The target is a Rieske domain-containing protein from Granulosicoccus antarcticus, and the sequence used may be a single domain of it.

Target sequence: MPGTALCPFVDIPDGGSLCIVHDGFPIVLARKGRSVKAYVNACPHQYLPLNHRGEKLLSADGSILRCSNHGAGFSVINGEGVEGLGIGACLDAVPIIISADNQIVVAEVLGELAAVR

The binder was a nanobody, numbered here sequentially along its chain.

Starting nanobody: QVQLVQSGGGLVQAGGSLRLSCAASVRDRIPLAMGWYRQAPGKQRELVADIGLGGRTRYADSGKGRFTISRDNAKNTVYLQMNRLKPEDTAVYYCHAVVYLGKIVRAWGQGTQVTVSS

This is the structural model for those sequences.
């Protein structure tokens, strides 16, 4: 999965988000300028997709991803819950980079980081 | 479509330890999250701990510092190590998994009794 392209950078609205499914993983991407962050698109409150009831997920300043269902809010920078029912929970980060050809690319293998310790 | 098979549990003295295990039937898919909930008589089912794809963990306050969740993605299995058990930990423990199968699906295990005697 590392090195695979998720989508073109330009497909993500500036100040907005994009929800995709890649290789069986539902992913939400959030963009502000040249900065993009990616998370598993499952709100840890009830495990519905963040965009279950609507596609407008970012706060006005682009700093908070909000679940469209119950208003759980998560920091775009690190996925930690900062509002409502998100407090005490965290989104699962998907490590990404922006490639030289302007693609959003997965940087690390998902799932292997959850191996038994 | 998703079956969760639990093992472990039983009767233990206060201060003792138990390890719960739960395997998911969807071997070709990695669950987005797996975890444990518990339900004592007369109470609602409550989260105990869960663990996500990237190793993100979440613990309820009641077990924080005493319980450790882990997962083996090769076996689609989640483990809950419970140390320093107290009588108030007595409950039925339910495995929980979140799997993407074209939509997000939540599945539950059959439940296992944990009884902590004083």
């Amino acid at each position: 999965m590392p090195g695979t392209a998720l989508c073109p950078f330009v497909d993500i609205p500036d100040g907005g988000s994009l929800c995709i499914v890649h290789d069986g993983f539902p992913i939400v991407l959030a963009r502000k300028g040249r900065s993009v962050k990616a998370y598993v698109n499952a709100c840890p409150h009830q495990y519905l997709p963040l965009n279950h009831r609507g596609e407008k997920l970012l706060s006005a300043d682009g700093s908070i991803l909000r679940c469209s269902n119950h208003g759980a809010g998560f920091s775009v920078i690190n996925g930690e819950g900062v509002e409502g029912l998100g407090i005490g929970a965290c989104l699962d980060a998907v490590p990404i980079i922006i490639s030289a050809d302007n693609q959003i690319v997965v940087a690390e293998v998902l799932g292997e980081l959850a191996a038994v310790r | 479509q998703v079956q969760l098979v639990q093992s472990g549990g039983g009767l233990v003295q206060a201060g003792g330890s138990l390890r719960l295990s739960c395997a998911a039937s969807v071997r070709d898919r990695i669950p987005l999250a797996m975890g444990w909930y518990r339900q004592a008589p007369g109470k609602q089912r409550e989260l105990v701990a869960d663990i996500g794809l990237g190793g993100r963990t979440r613990y309820a306050d009641s077990g924080k510092g005493r319980f450790t969740i882990s997962r083996d993605n090769a076996k689609n299995t989640v483990y809950l190590q419970m140390n320093r058990l107290k009588p108030e930990d007595t409950a039925v423990y339910y495995c929980h998994a979140v799997v993407y199968l074209g939509k997000i699906v939540r599945a539950w295990g059959q439940g296992t009794q944990v009884t902590v005697s004083s």

The site combined target strand residues V21, F25, P26 and V40 with loops bearing G24, N41 to H45, Y47 to P49 and G88 to D92. All structures and binding verdicts here were predicted by computation, not measured. Each design was built on and compared with the reference, the best design up to that point.

## Design 1

R56K + V98I + Y100F underperformed in silico by a wide margin. Binder R56 had formed a salt bridge with target D92, V98 had rested on target Y47, and Y100 had covered target V21, G24 and P26. Although the swaps were conservative, no reliable pose emerged to show which mattered.

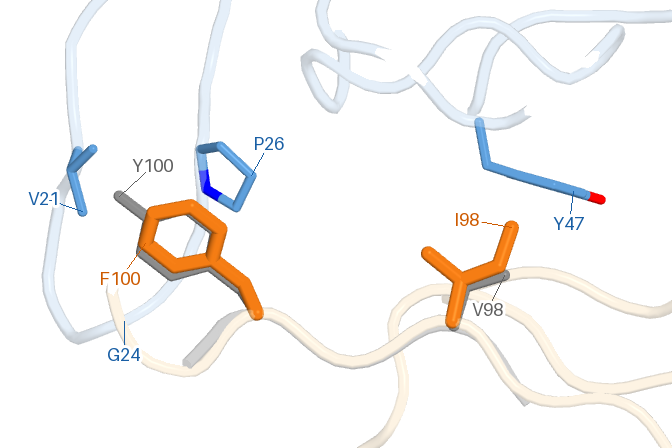
Y100F and V98I, laid onto the earlier pose near target V21, P26 and Y47, with old side chains gray, new ones orange and target residues blue. In every panel, a dashed line is a polar contact in that particular model; the text follows the consensus of the predictions, so the two can differ.

## Design 2

D50Y + G54W + R56V came out far behind in the prediction. It removed the acid that hydrogen-bonded to target Y47 and the arginine that paired with target D92, and put a large ring where glycine had grazed the target. Lost polar contacts or crowding could explain the failure to dock convincingly.

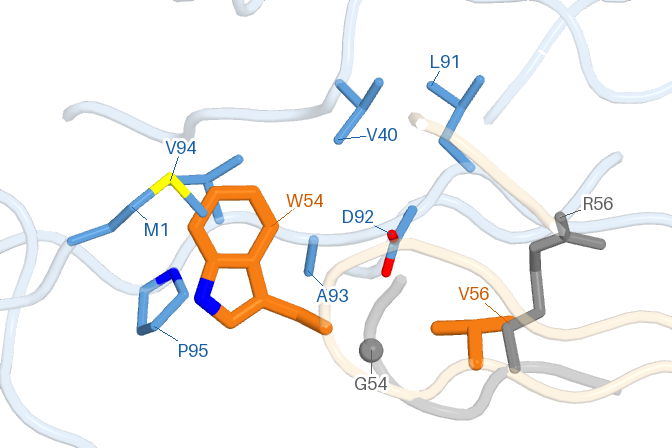
G54W and R56V near target L91, D92 and A93.

## Design 3

G55L + Y100L was predicted to bind much more weakly. Binder G55 had only brushed target A114, while Y100 had lain against target V21 and P26. The placement became uncertain, perhaps because CDR2 needed glycine's flexibility or leucine could not replace a flat ring.

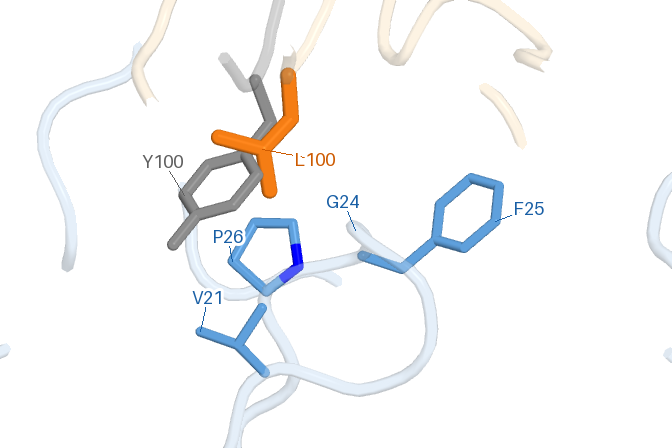
Y100L near target V21, G24 and P26.

## Design 4

G55R + Y100T + I104N was far inferior by the score. Binder Y100 and I104, the latter against target A42, Y47 and P49, gave way to small polar residues, which probably suited these largely nonpolar patches poorly. With G55 changed too and no dependable pose, the cause stayed open.

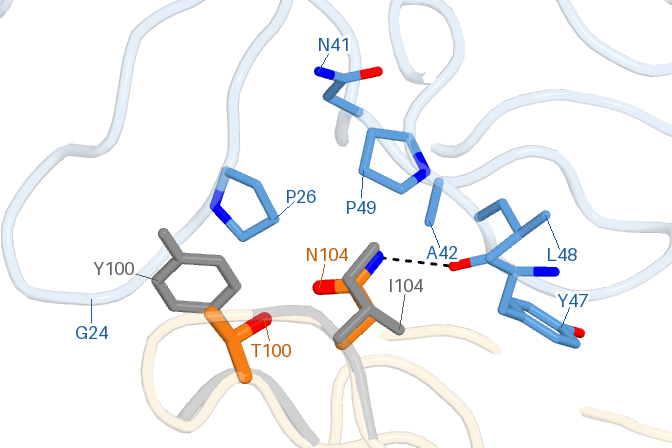
I104N and Y100T near target P26, A42, Y47 and P49.

## Design 5

L32Y + L53T + I104H was expected to hurt badly. The original aliphatic side chains had met target P26 and V40, target F25, and the patch around target P49, respectively. Each replacement added polarity at a hydrophobic contact, a plausible reason that no clear binding mode was found.

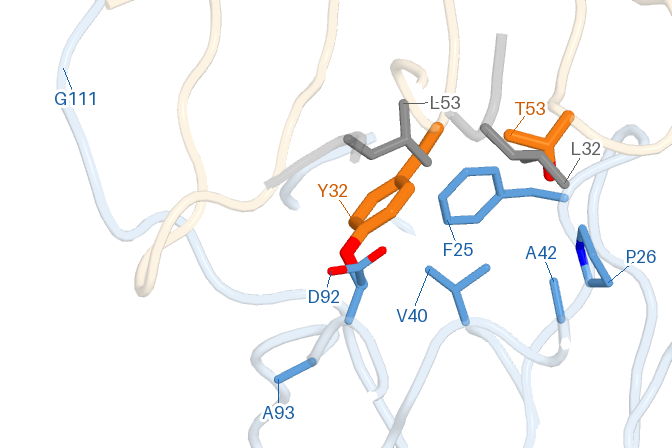
L32Y and L53T near target F25, P26 and V40.

## Design 6

L53I + I104M outperformed the reference in silico, and both swaps were carried forward. In a shifted pose, binder I53 kept the contact with target F25, added target L113 and made a backbone hydrogen bond to target D92 in place of the one to A114. Binder M104 held target A42 and P49 and traded Y47 for P26.

Binder R56 also gained a hydrogen bond to target Y47, while binder N73 lost its bond to the target G111 backbone. Reshaping the side chains while keeping them hydrophobic may have improved the fit, but neither swap was tested alone.

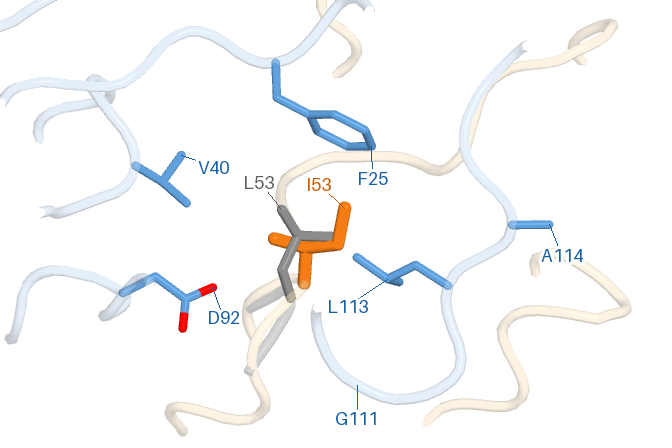
L53I near target F25, D92 and L113.

## Design 7

D28E + L32W + D50L fell far behind the new reference in the prediction, with no trustworthy pose. Binder D28 had made no lasting contact. Likelier causes were tryptophan crowding the space L32 had filled against target F25, P26 and V40, or leucine's inability to hydrogen-bond to target Y47.

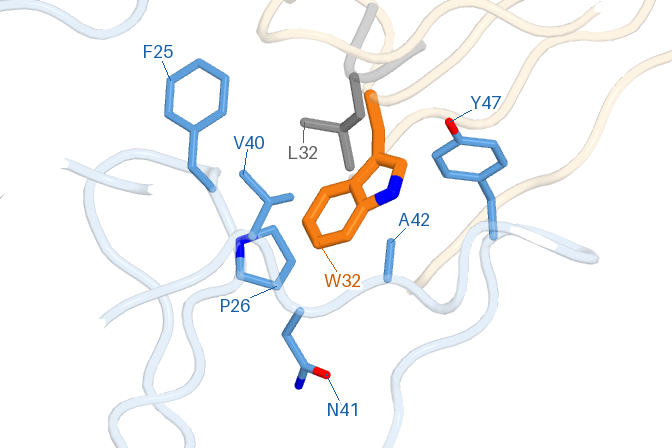
L32W near target F25, P26 and V40.

## Design 8

A33F + G52S + R56H was predicted to bind more tightly and became the reference. Binder A33 had reached only target Y47, whereas F33 also spanned A42 and P44. Binder S52 supplied a hydrogen bond to target D92, which glycine had merely skimmed. Binder H56 gave up arginine's bonds to target Y47 and the C90 backbone, but lay against C90 and D92 and bonded to the L91 backbone.

Binder I53 exchanged its backbone bond to target D92 for packing, and smaller contacts lapsed at binder R58 and M104. Filling spare room and giving the target's acid a hydroxyl partner may both have helped, though the credit belonged to the set.

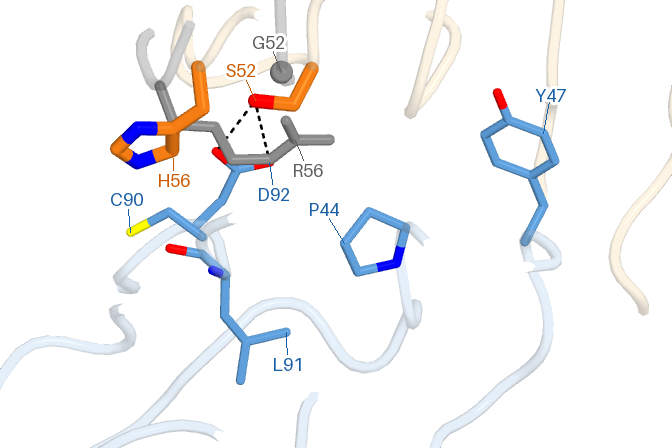
R56H and G52S near target C90, L91 and D92.

## Design 9

S52A + R58S + V98L underperformed severely in silico. Alanine lacked the hydroxyl that had bonded to target D92, serine was probably too short for arginine's bonds to target P44 and Y47, and leucine reshaped a contact with that tyrosine. No credible pose remained to separate these effects.

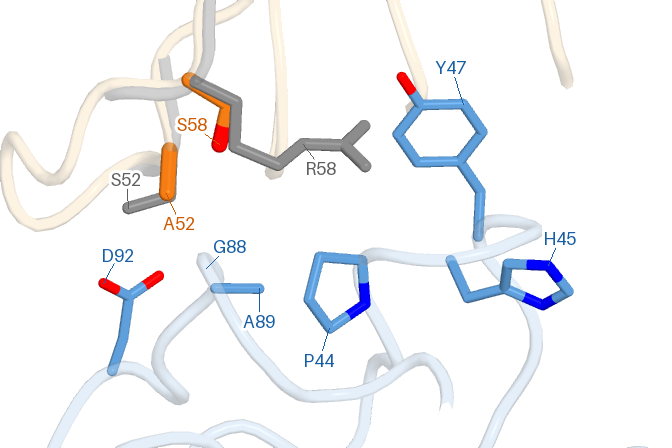
R58S and S52A, laid onto the earlier pose near target P44, Y47 and D92.

## Design 10

R29L + G54N came out about level in the prediction and was not kept. Binder position 29 lost only a glancing touch on target G24. Binder N54 retained the backbone bond to target D92, packed against that residue and bonded to the target A93 backbone, yet the extra contacts brought no net gain.

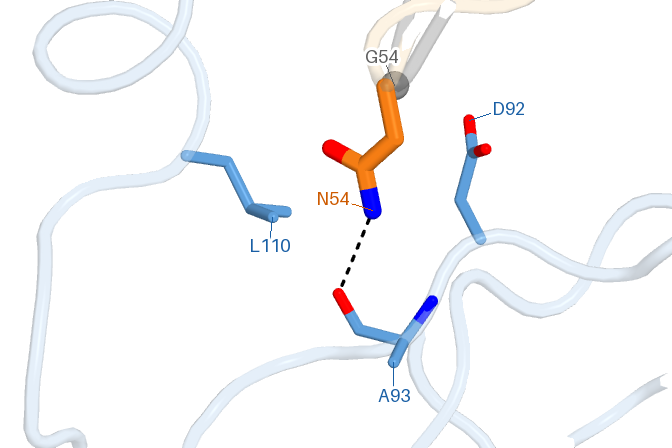
G54N near target D92 and A93.

## Design 11

R29Y + S52F was predicted to bind far more weakly and could not be placed reliably. Since binder position 29 had hardly met the target, S52F was the likelier cause. It replaced a small hydrogen-bond donor with a bulky nonpolar ring beside the charged target D92.

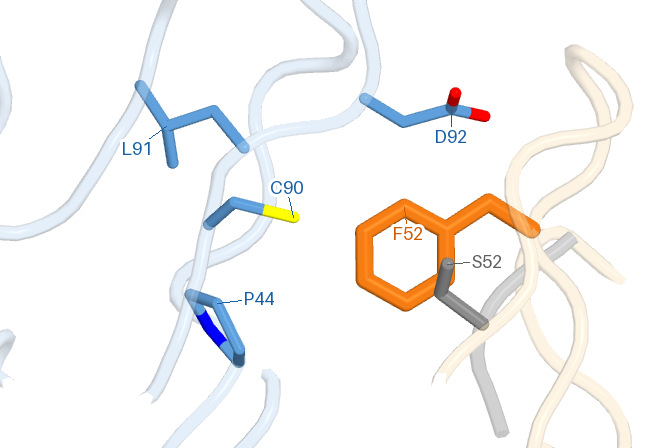
S52F near target C90, L91 and D92.

## Design 12

R29I + F33W + S52T was markedly inferior by the score. Binder I29 stayed off the target, W33 kept phenylalanine's contacts and added target C43, and T52 still bonded to target D92. However, binder I53 lost its packing on D92, and binder H56 its bond to the target L91 backbone. The added bulk may have displaced CDR2, though these small losses hardly explained so large a drop.

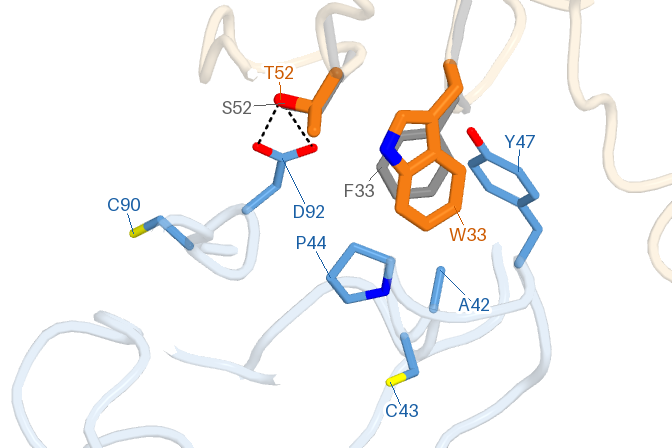
F33W and S52T near target A42, C43, Y47 and D92.

## Design 13

L32V + F33I + R58F was expected to hurt greatly, and no convincing complex formed. The smaller CDR1 side chains may have underfilled the surface from target F25 and V40 across to P44 and Y47. Phenylalanine at binder position 58 also lacked arginine's hydrogen-bond donors.

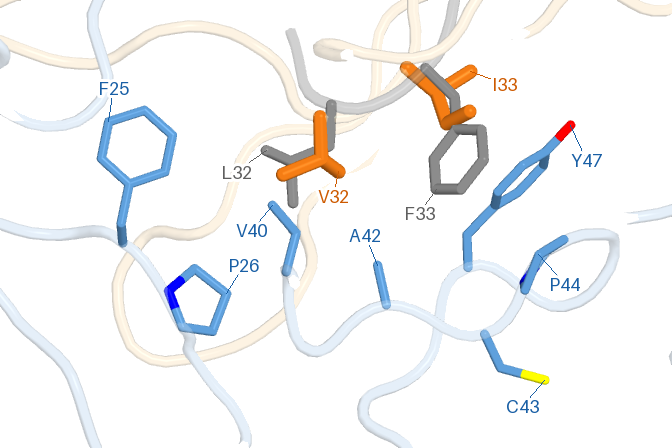
L32V and F33I near target F25, V40, P44 and Y47.

## Design 14

D50R + Y100R came out well behind in the prediction, by a large margin and in a shifted pose. Binder R50 lost the bond to target Y47, and R100 left target V21 and P26 to hover near D92 and A93. Binder H56 and R58 lost their hydrogen bonds too. Long cationic side chains seemed a poor match at one or both positions.

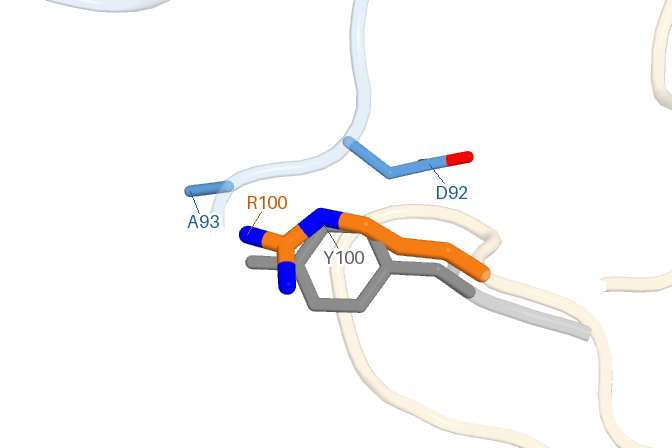
Y100R near target D92 and A93, with the old binder laid onto the new pose.

## Design 15

R29Q + I30T + R58I performed about the same in silico, so the reference stood. Binder positions 29 and 30 remained peripheral. Binder I58 only grazed target G88 and A89, giving up arginine's bonds to the target P44 backbone and Y47. Those bonds therefore looked dispensable, and their loss alone was unlikely to explain designs 9 and 13.

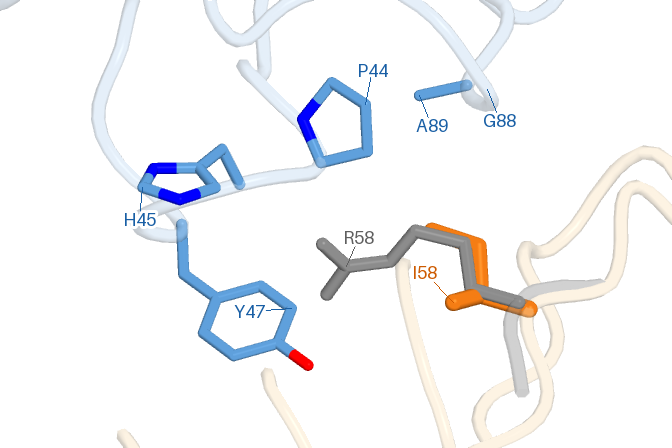
R58I near target P44, Y47, G88 and A89.

## Design 16

F33A + H56Y + M104I was predicted to bind much more weakly. Binder A33 retained only target Y47, I104 retained only target P49, and Y56 lacked histidine's bond to the target L91 backbone. The pose moved, taking binder L32 off target V40 and rearranging the bonds of binder R58. Thinner packing around target A42, which both reverted positions had covered, was a plausible cause.

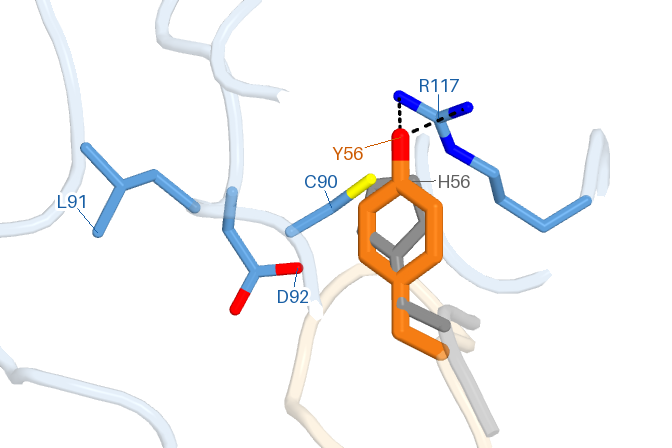
H56Y near target C90, L91 and D92.

## Design 17

F33V + Y100F underperformed heavily in silico. Binder F100 still met target V21 and P26, but V33 lost target A42 and P44. As the pose shifted, binder H96 and R106 came off target Y47, suggesting that the ring at position 33 had helped seat the surrounding interface.

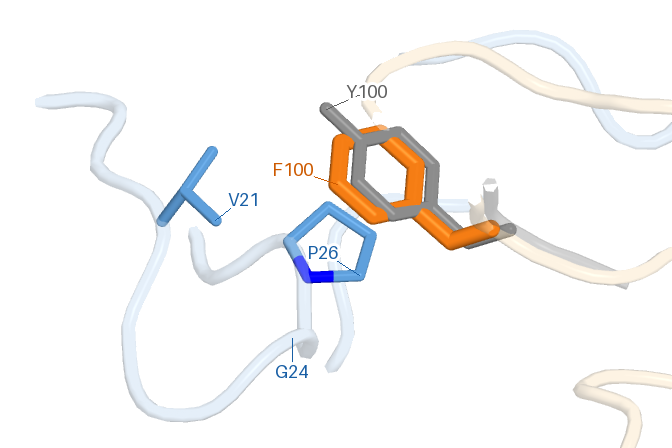
Y100F near target V21, G24 and P26.

## Design 18

H56Y + Y100F was about even by the score and was not adopted. Binder Y56 packed along target C90, L91 and D92 without histidine's hydrogen bond, and F100 matched tyrosine's contacts. Either ring apparently sufficed at each position. That pointed to F33V as the problem in design 17, and to F33A, M104I or both in design 16.

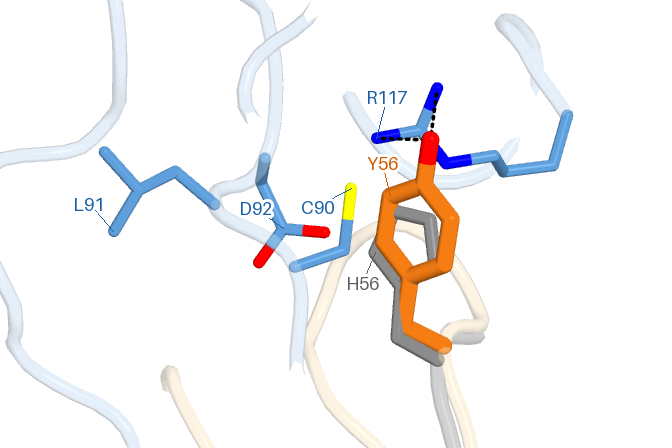
H56Y near target C90, L91 and D92.

## Design 19

L32Q + D50G came out far behind in the prediction. Binder Q32 kept target P26 but lost F25 and V40, and G50 made no bond to target Y47. Binder F33 slipped off target A42 and P44, and binder H56 lost its bond to target L91. Polarity on the hydrophobic patch, the missing acid, or both may have loosened the interface.

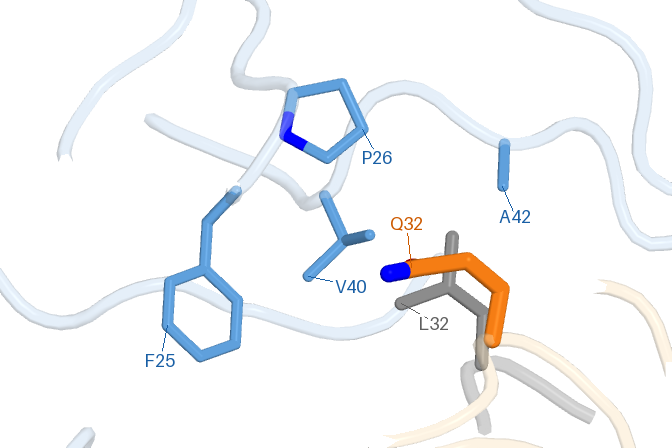
L32Q near target F25, P26 and V40.

## What the predictions favored

Design 8 was the best overall. It carried A33F + G52S + L53I + R56H + I104M and was far superior to the start by the score, with a confidently modelled interface.

Final nanobody: QVQLVQSGGGLVQAGGSLRLSCAASVRDRIPLFMGWYRQAPGKQRELVADISIGGHTRYADSGKGRFTISRDNAKNTVYLQMNRLKPEDTAVYYCHAVVYLGKMVRAWGQGTQVTVSS

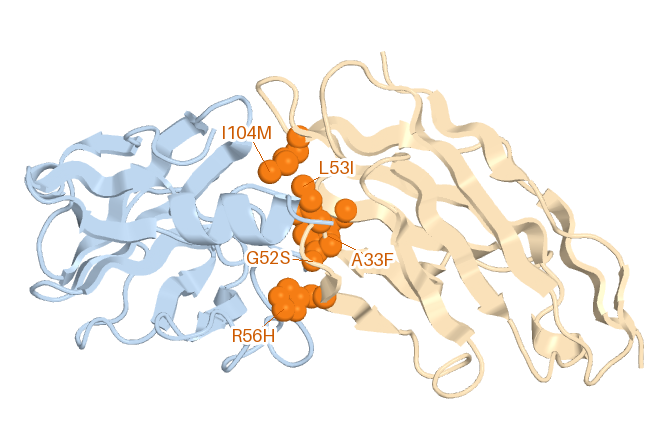
The final complex, with the target pale blue, the binder pale orange and side chains that differ from the start as orange spheres.

The predictions favored surrounding target Y47, with hydrogen bonds from binder Y37 and D50 and packing from binder F33, H96, V98 and R106. Phenylalanine suited position 33, where designs with smaller residues or tryptophan fared much worse. The target's nonpolar patches favored binder L32 and I53 around F25, an aromatic residue at binder position 100 over V21 and P26, and binder M104 against A42, L48 and P49. Near target D92, they favored a small hydroxyl at binder position 52, preferably serine, and histidine or tyrosine at 56.

Binder positions 29, 30, 54 and 58 tolerated some swaps without predicted gain. The changes to avoid were polar or charged residues on the hydrophobic patches, bulk at position 52, and replacement of L32 or D50. Because swaps always came in groups, these preferences remained inferences.